# Tuning a minibinder against a KTSC domain-containing protein

The target is a KTSC domain-containing protein from Eubacteriales.

Target sequence: MISLNLTNVKDFMSHLLLSETFDNFYFIEGEIVTFNTFTIDGYIQKDFFDSDAELTEYSYWKNLREYCFSLIRGKRTPLSFRLVFSLSRENMERTVRKSTPSLNPDDVQGLYLNIRYDGSHLACVTGTSFKTFSLDKSLEHAWDDMVKKFLKQKKIEFEEE

Starting binder: QLNIEDVAHYAMFSDEQLRRLFRRFWREEYGEDSEDGEDSEEMEEAFREFLARVRAERAAQEQ

The predicted pose of the binder on its target:
């Protein structure tokens, strides 16, 4: 688990709301505070659909981004926000097979990004979760490194804490 | 039996999301074949203990 200080808030907001940077992540949940508090649960309500065939467990950010943009639009930065992303199931499995091939991807609940803004500081905190008992930290370390690479590739400025 | 030794990773989640993660962990660990997918009293008790630990960790991280 690592915590990264995202030093350019305005640039990050553009990546979040106005580009495809996060579109292929699952959105787990979030809270956005402006003139009101808005909460968004990314968990798919399967009962809304006639069949759960081909449904993901969580929505992609691509499907929620425009709603969040409508909450934040204008010149003002939110008072605060918290957004929890994860790798999609497919990308998590690919990561496990490449970085930690001794682990069964079915034992992994998720690889997470927690994005937090408190009105002054913007942070990205990584997380890992397993479905079963595991003491191996190699996937956690691989995920931490992958997140730093991802931010660098997207030219998102950060400092390690 | 719960692999929650590092509760710091769970501090980011709401209570509702924690329940989803915990319910899945419980099913995988104990192999419950409940017809309805109902939460047992044993699961609920274990979840309350886990949730108390995560809430303490959230408070510590928030100063």
């Amino acid at each position: 688990m690592i915590s990264l200080n995202l030093t350019n808030v305005k640039d990050f907001m553009s990546h979040l709301l106005l580009s495809e940077t996060f579109d292929n992540f699952y959105f787990i949940e979030g809270e956005i505070v402006t003139f009101n508090t808005f909460t968004i649960d990314g968990y798919i309500q399967k009962d809304f659909f006639d069949s759960d065939a081909e449904l993901t467990e969580y929505s992609y950010w691509k499907n929620l981004r425009e709603y969040c943009f409508s909450l934040i639009r204008g010149k003002r930065t939110p008072l605060s926000f918290r957004l929890v992303f994860s790798l999609s199931r497919e990308n998590m499995e690919r990561t496990v097979r490449k970085s930690t091939p001794s682990l069964n991807p079915d034992d992994v609940q998720g690889l997470y990004l927690n994005i937090r803004y408190d009105g002054s500081h913007l942070a990205c905190v990584t997380g890992t979760s397993f479905k079963t008992f595991s003491l191996d930290k190699s996937l956690e370390h691989a995920w931490d490194d992958m997140v730093k690479k991802f931010l660098k590739q997207k030219k998102i400025e950060f400092e390690e804490e | 039996q719960l692999n929650i030794e590092d509760v710091a990773h769970y501090a980011m989640f709401s209570d509702e999301q924690l329940r989803r993660l915990f319910r899945r962990f419980w099913r995988e660990e104990y192999g419950e074949d409940s017809e309805d997918g109902e939460d047992s009293e044993e699961m609920e008790e274990a979840f309350r203990e886990f949730l108390a630990r995560v809430r303490a960790e959230r408070a510590a991280q928030e100063q």

All structures here are computer models, and every binding effect is predicted from them rather than measured.

## The binder's N-terminal loop

Problem: Which way does N3→Y + M12→F shift predicted affinity?

Solution: Downward, so the starting design remains the current lead. Binder N3 only grazes target F130 and F133, and tyrosine finds no steady partner. F12 keeps methionine's backbone hydrogen bond to target R82 and its packing against V84, Y112 and N114, and also reaches G127. These contacts do not explain the drop, and either mutation could be responsible.

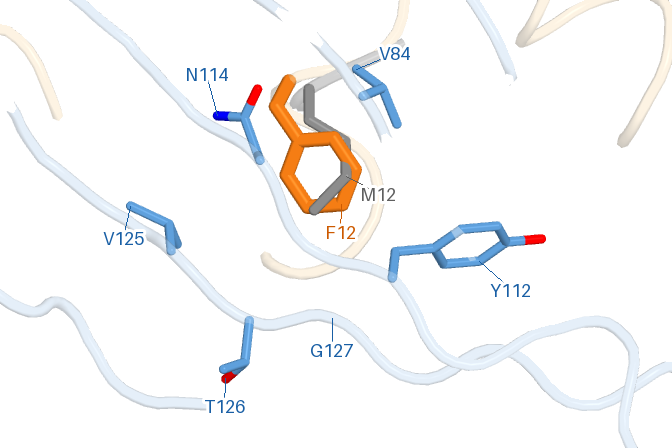
M12→F beside target V84, Y112, N114 and G127, with the old side chain gray, the new one orange and target residues blue. The close-ups each come from a single predicted structure, whose polar contacts are dashed; a bond that most other predictions lack is treated as absent in the text.

Problem: Is it true that Q1→G leaves binding unaffected?

Solution: No, predicted binding drops sharply, and the mutation is discarded. Q1, at the binder's tip, has no lasting target contact, yet the glycine variant cannot be placed reliably. The contacts offer no explanation.

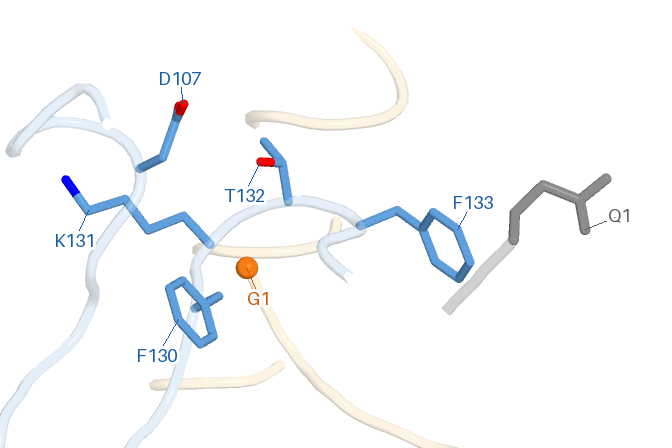
Q1→G, overlaid on the earlier pose, near target F130, K131, T132 and F133.

Problem: Should M12→L + R24→K be avoided?

Solution: Yes, predicted binding falls steeply, and the binder's position becomes uncertain. Leucine puts a branched chain where M12 fits against target V84, Y112 and N114. In the binder's first helix, R24 forms a salt bridge with target E57, hydrogen-bonds to Q109 and rests against K131. Lysine keeps the charge but offers fewer hydrogen-bonding options. This round cannot separate the two effects.

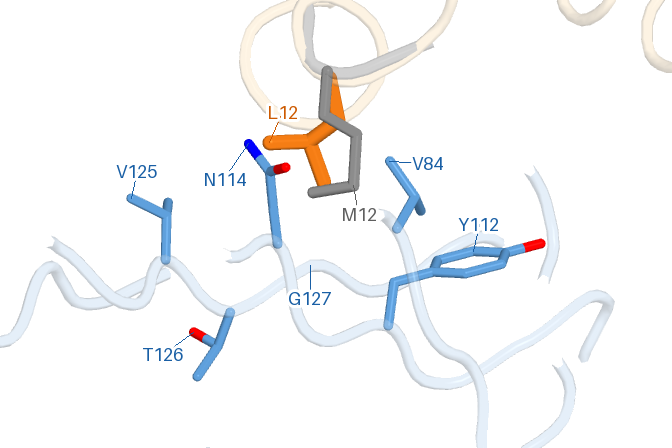
M12→L beside target V84, Y112 and N114.

## The first helix and the loop leading into it

Problem: Is R20→E + R24→K predicted to improve on the current lead?

Solution: No, it is a large step backward, with no dependable bound structure. Binder R20 forms a salt bridge with target D41 and lies against Y43, so glutamate would bring two negative charges together. Repulsion is plausible, though the accompanying lysine may contribute.

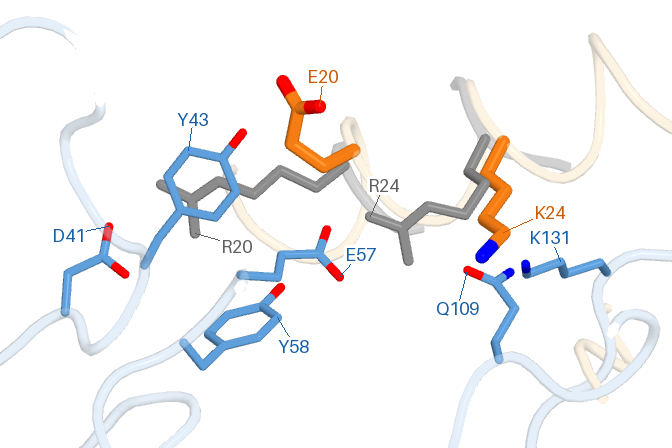
R20→E + R24→K, overlaid on the earlier pose, near target D41, Y43, E57, Q109 and K131.

Problem: How does S14→K + R24→H affect the bound state?

Solution: It is predicted to be destabilised, and the lead stands. Binder S14, just before the helix, hydrogen-bonds to target E29 through both backbone and side chain. Lysine keeps only the backbone bond, packs against E29 and brings positive charge near target R82. Binder H24 still bonds to target Q109 but loses the E57 salt bridge. Either change could be costly.

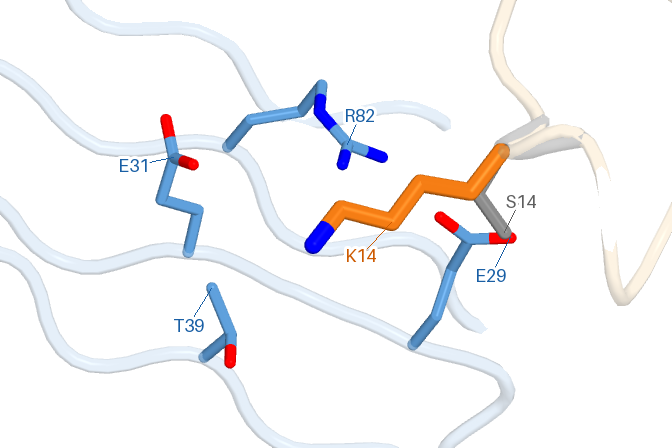
S14→K beside target E29 and R82.

Problem: Is the F13→Y variant worse at binding than the current lead?

Solution: Yes, it is predicted to be far worse, and its placement is unreliable. The binder's loop residue F13 nestles against target I28, V84 and Y112. Tyrosine adds only a hydroxyl, which suggests that this largely hydrophobic patch lacks room or a polar partner for it.

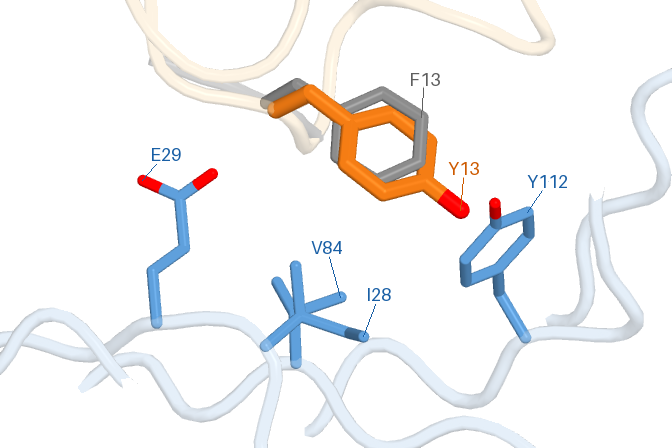
F13→Y, overlaid on the earlier pose, near target I28, V84 and Y112.

Problem: In which direction does R20→K move predicted affinity?

Solution: Steeply downward, leaving no trustworthy pose. Charge alone is apparently insufficient here. Arginine's flat guanidinium group can pair with target D41 while the side chain lies against Y43, an arrangement lysine probably cannot match.

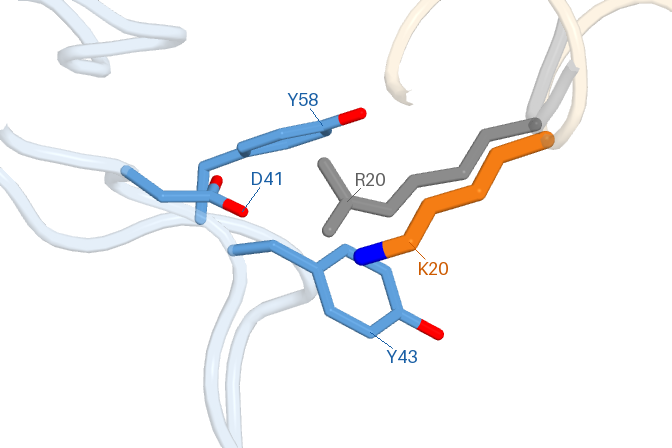
R20→K, overlaid on the earlier pose, near target D41, Y43 and Y58.

Problem: Would M12→H leave binding unchanged?

Solution: No, predicted binding is much weaker, and the pose is uncertain. A rigid polar ring replaces the chain that fits against target V84, Y112 and N114. Variants with phenylalanine and leucine also lose, albeit alongside other mutations, so the site may prefer methionine's flexible, unbranched shape.

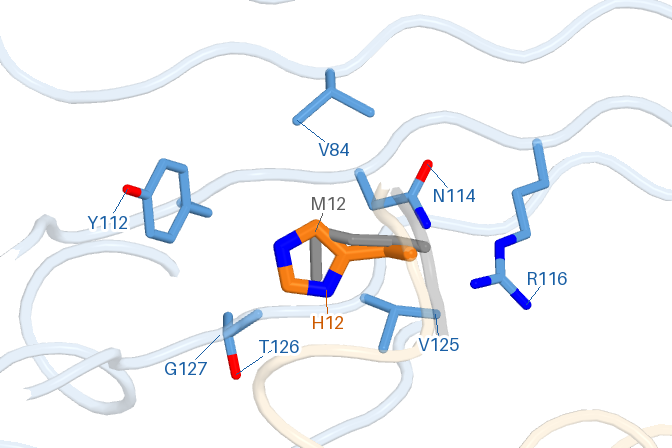
M12→H beside target V84, Y112, N114 and R116.

Problem: Is E5→R + R24→H a pair to avoid?

Solution: Yes, predicted binding drops, and the binder finds no convincing position. Its loop residue E5 only brushes target F133, so reversing that charge removes little direct contact. Histidine is shorter than R24 and mostly neutral, a poor salt-bridge partner for target E57. Neither mutation can be blamed alone.

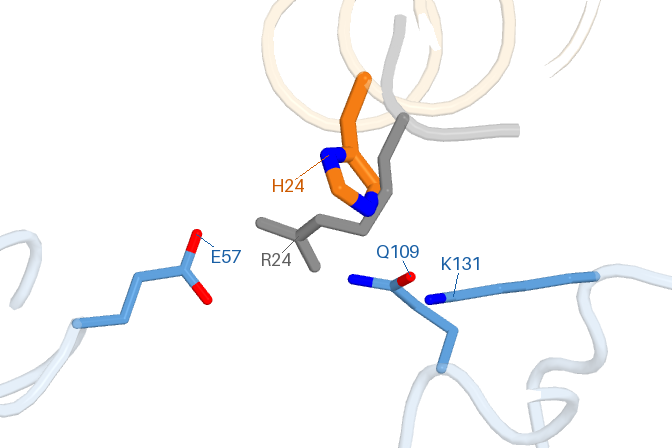
R24→H beside target E57, Q109 and K131.

## The early loop and the helix near target K131

Problem: Would N3→I + H9→Q be an improvement on the current lead?

Solution: No, predicted binding is roughly equal, and the lead is retained. Binder I3 remains peripheral, skimming target F133. In the same loop, Q9 preserves histidine's hydrogen bonds to target E140 and the T128 backbone, and its packing against M1, though not against E140. The amide seems able to take over the ring's polar role.

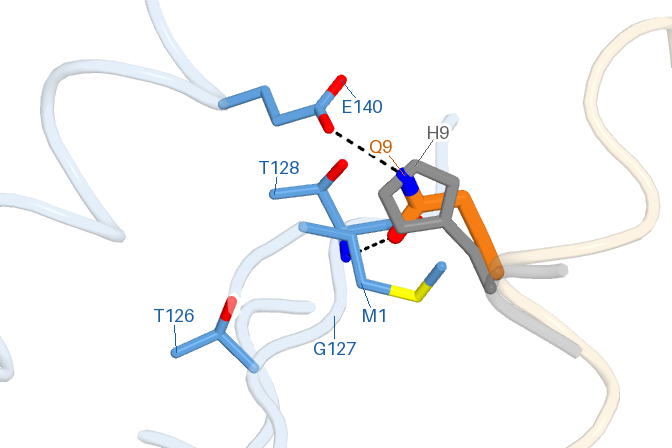
H9→Q beside target M1, T128 and E140.

Problem: How would you characterise the impact of I4→N on the bound state?

Solution: It is predicted to be stabilised, and this variant becomes the current lead. Neither side chain at this loop position touches the target steadily, so contacts do not explain the gain. A polar residue may simply suit the loop better.

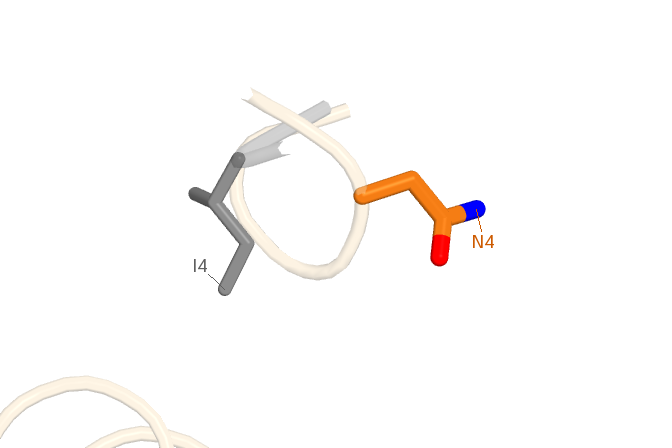
I4→N, with the old binder overlaid on the new pose and no target residue close enough to draw.

Problem: Does E5→V + F25→N bind worse than the current lead?

Solution: No, it is predicted to bind better, and both mutations carry forward. Binder E5 has no steady contact in the lead, whereas V5 packs against target T132. In the helix, N25 keeps phenylalanine's contact with target K131 and adds a hydrogen bond to Q109.

Nearby contacts also shift: binder L2 meets target K131, and binder H9 gains a backbone bond to target S129, while binder Y10 and L21 lose hydrogen bonds to target S129 and Q109, respectively. A small nonpolar residue and an amide may suit this edge, but they share the credit.

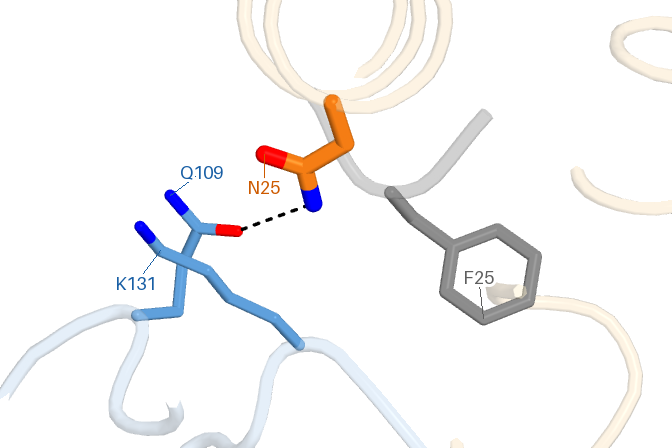
F25→N beside target Q109 and K131.

## Along the target's strands

Problem: Which way does F13→M + R20→E shift predicted affinity?

Solution: Far downward, with no reliable pose. The binder gives up its aromatic ring against target I28, V84 and Y112, and its positive partner for target D41. Both positions are sensitive to single mutations, so both may contribute.

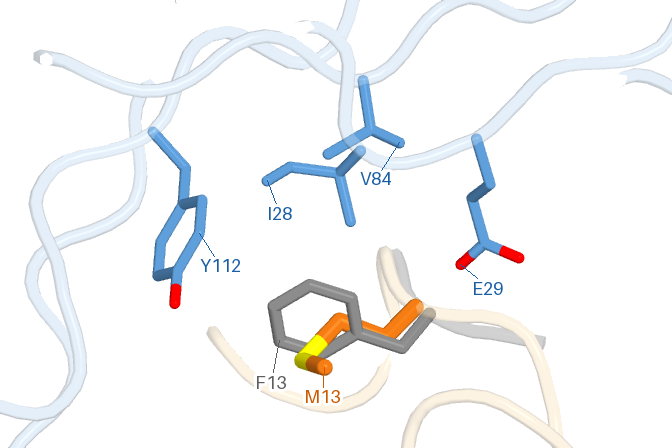
F13→M, overlaid on the earlier pose, near target I28, V84 and Y112.

Problem: Is it true that V5→M + Y10→D makes no difference to binding?

Solution: No, predicted binding falls heavily, and the binder cannot be placed with confidence. Its loop residue Y10 lies against target Q109 and S129 and hydrogen-bonds to the F130 backbone. Short, charged aspartate probably cannot do the same. Methionine may also disturb the fit of binder V5 against target T132.

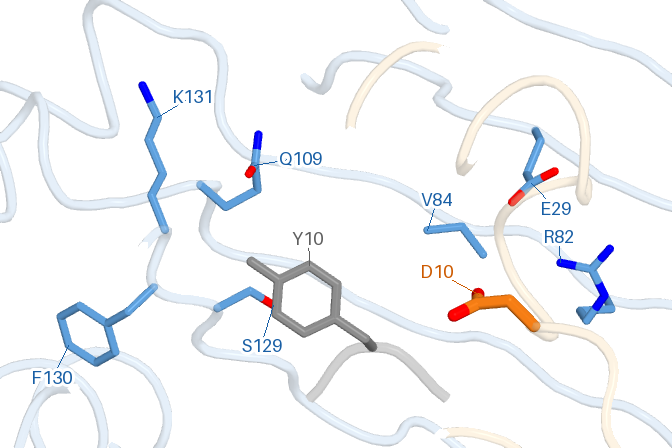
Y10→D, overlaid on the earlier pose, near target Q109, S129 and F130.

Problem: Should Q17→T + R24→N be avoided?

Solution: No, it boosts predicted binding and becomes the current lead. Early in the binder's helix, Q17 touches target I28, E29 and Y58 and hydrogen-bonds to Y58. The shorter threonine instead packs against and hydrogen-bonds to E29. Binder N24 gives up the salt bridge and scarcely reaches target E57, so that bridge is dispensable in this setting. The new E29 bond may help, but neither mutation is tested alone.

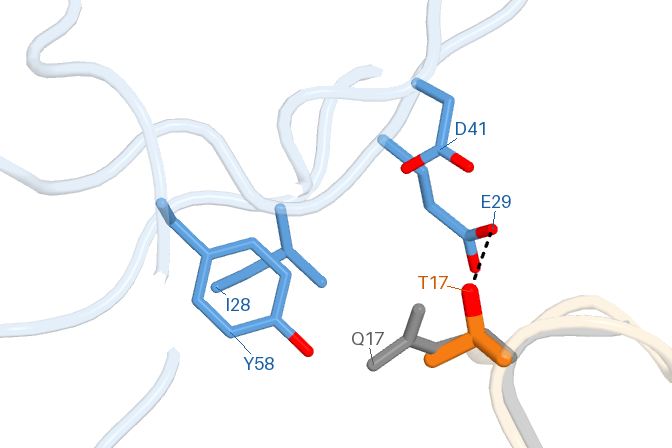
Q17→T beside target I28, E29 and Y58.

Problem: Is H9→D + L21→F expected to improve on the current lead?

Solution: No, it is a predicted step backward and is set aside. Binder D9 keeps the hydrogen bonds to target T128 and S129, but loses contact with M1 and puts negative charge near E140. In the binder's helix, F21 rests against target Q109 just as leucine does. Repulsion is the likelier cause, consistent with neutral glutamine being tolerated at position 9, though the pair is not separated.

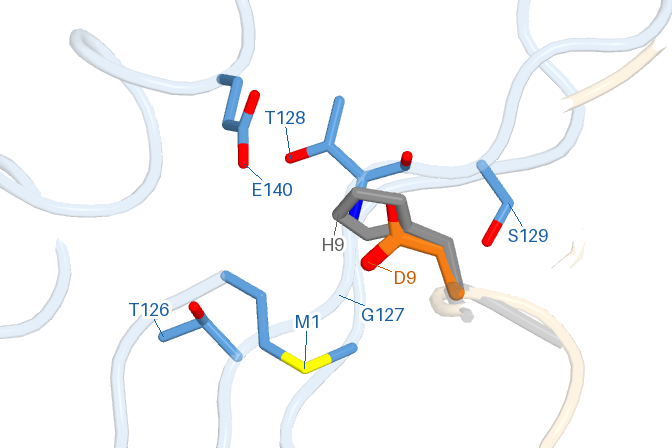
H9→D beside target M1, T128, S129 and E140.

## The whole interface

The best design carries I4→N + E5→V + Q17→T + R24→N + F25→N. It is predicted to bind far better than the starting design, with a confidently modelled interface.

Final binder: QLNNVDVAHYAMFSDETLRRLFRNNWREEYGEDSEDGEDSEEMEEAFREFLARVRAERAAQEQ

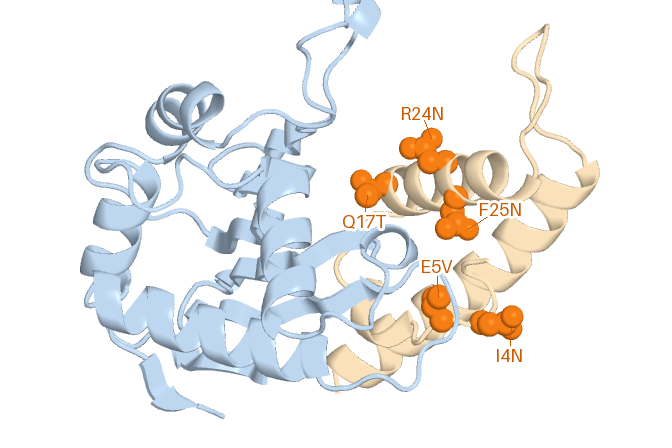
The final complex, with the target pale blue, the binder pale orange and the side chains that differ from the start as orange spheres.

The predictions favor a binder loop lying against the target's strands, with flexible M12 on target V84, Y112 and N114, and aromatic F13 on target I28, V84 and Y112. In the helix, they favor arginine at position 20, facing target D41 and Y43. Single mutations support all three preferences.

Paired mutations give softer evidence for a neutral hydrogen-bonding residue at binder position 9 near target T128 and E140, tyrosine at 10 reaching the target's F130 backbone, and small hydroxyl side chains at 14 and 17 for target E29. Valine at 5 and asparagine at 24 and 25 belong to favored pairs, while asparagine at 4 helps on its own.

The predictions argue against glycine at binder position 1, histidine at 12, tyrosine at 13 and even lysine at 20. More tentatively, they discourage acidic residues facing target D41 or E140, and positive charge beside target R82.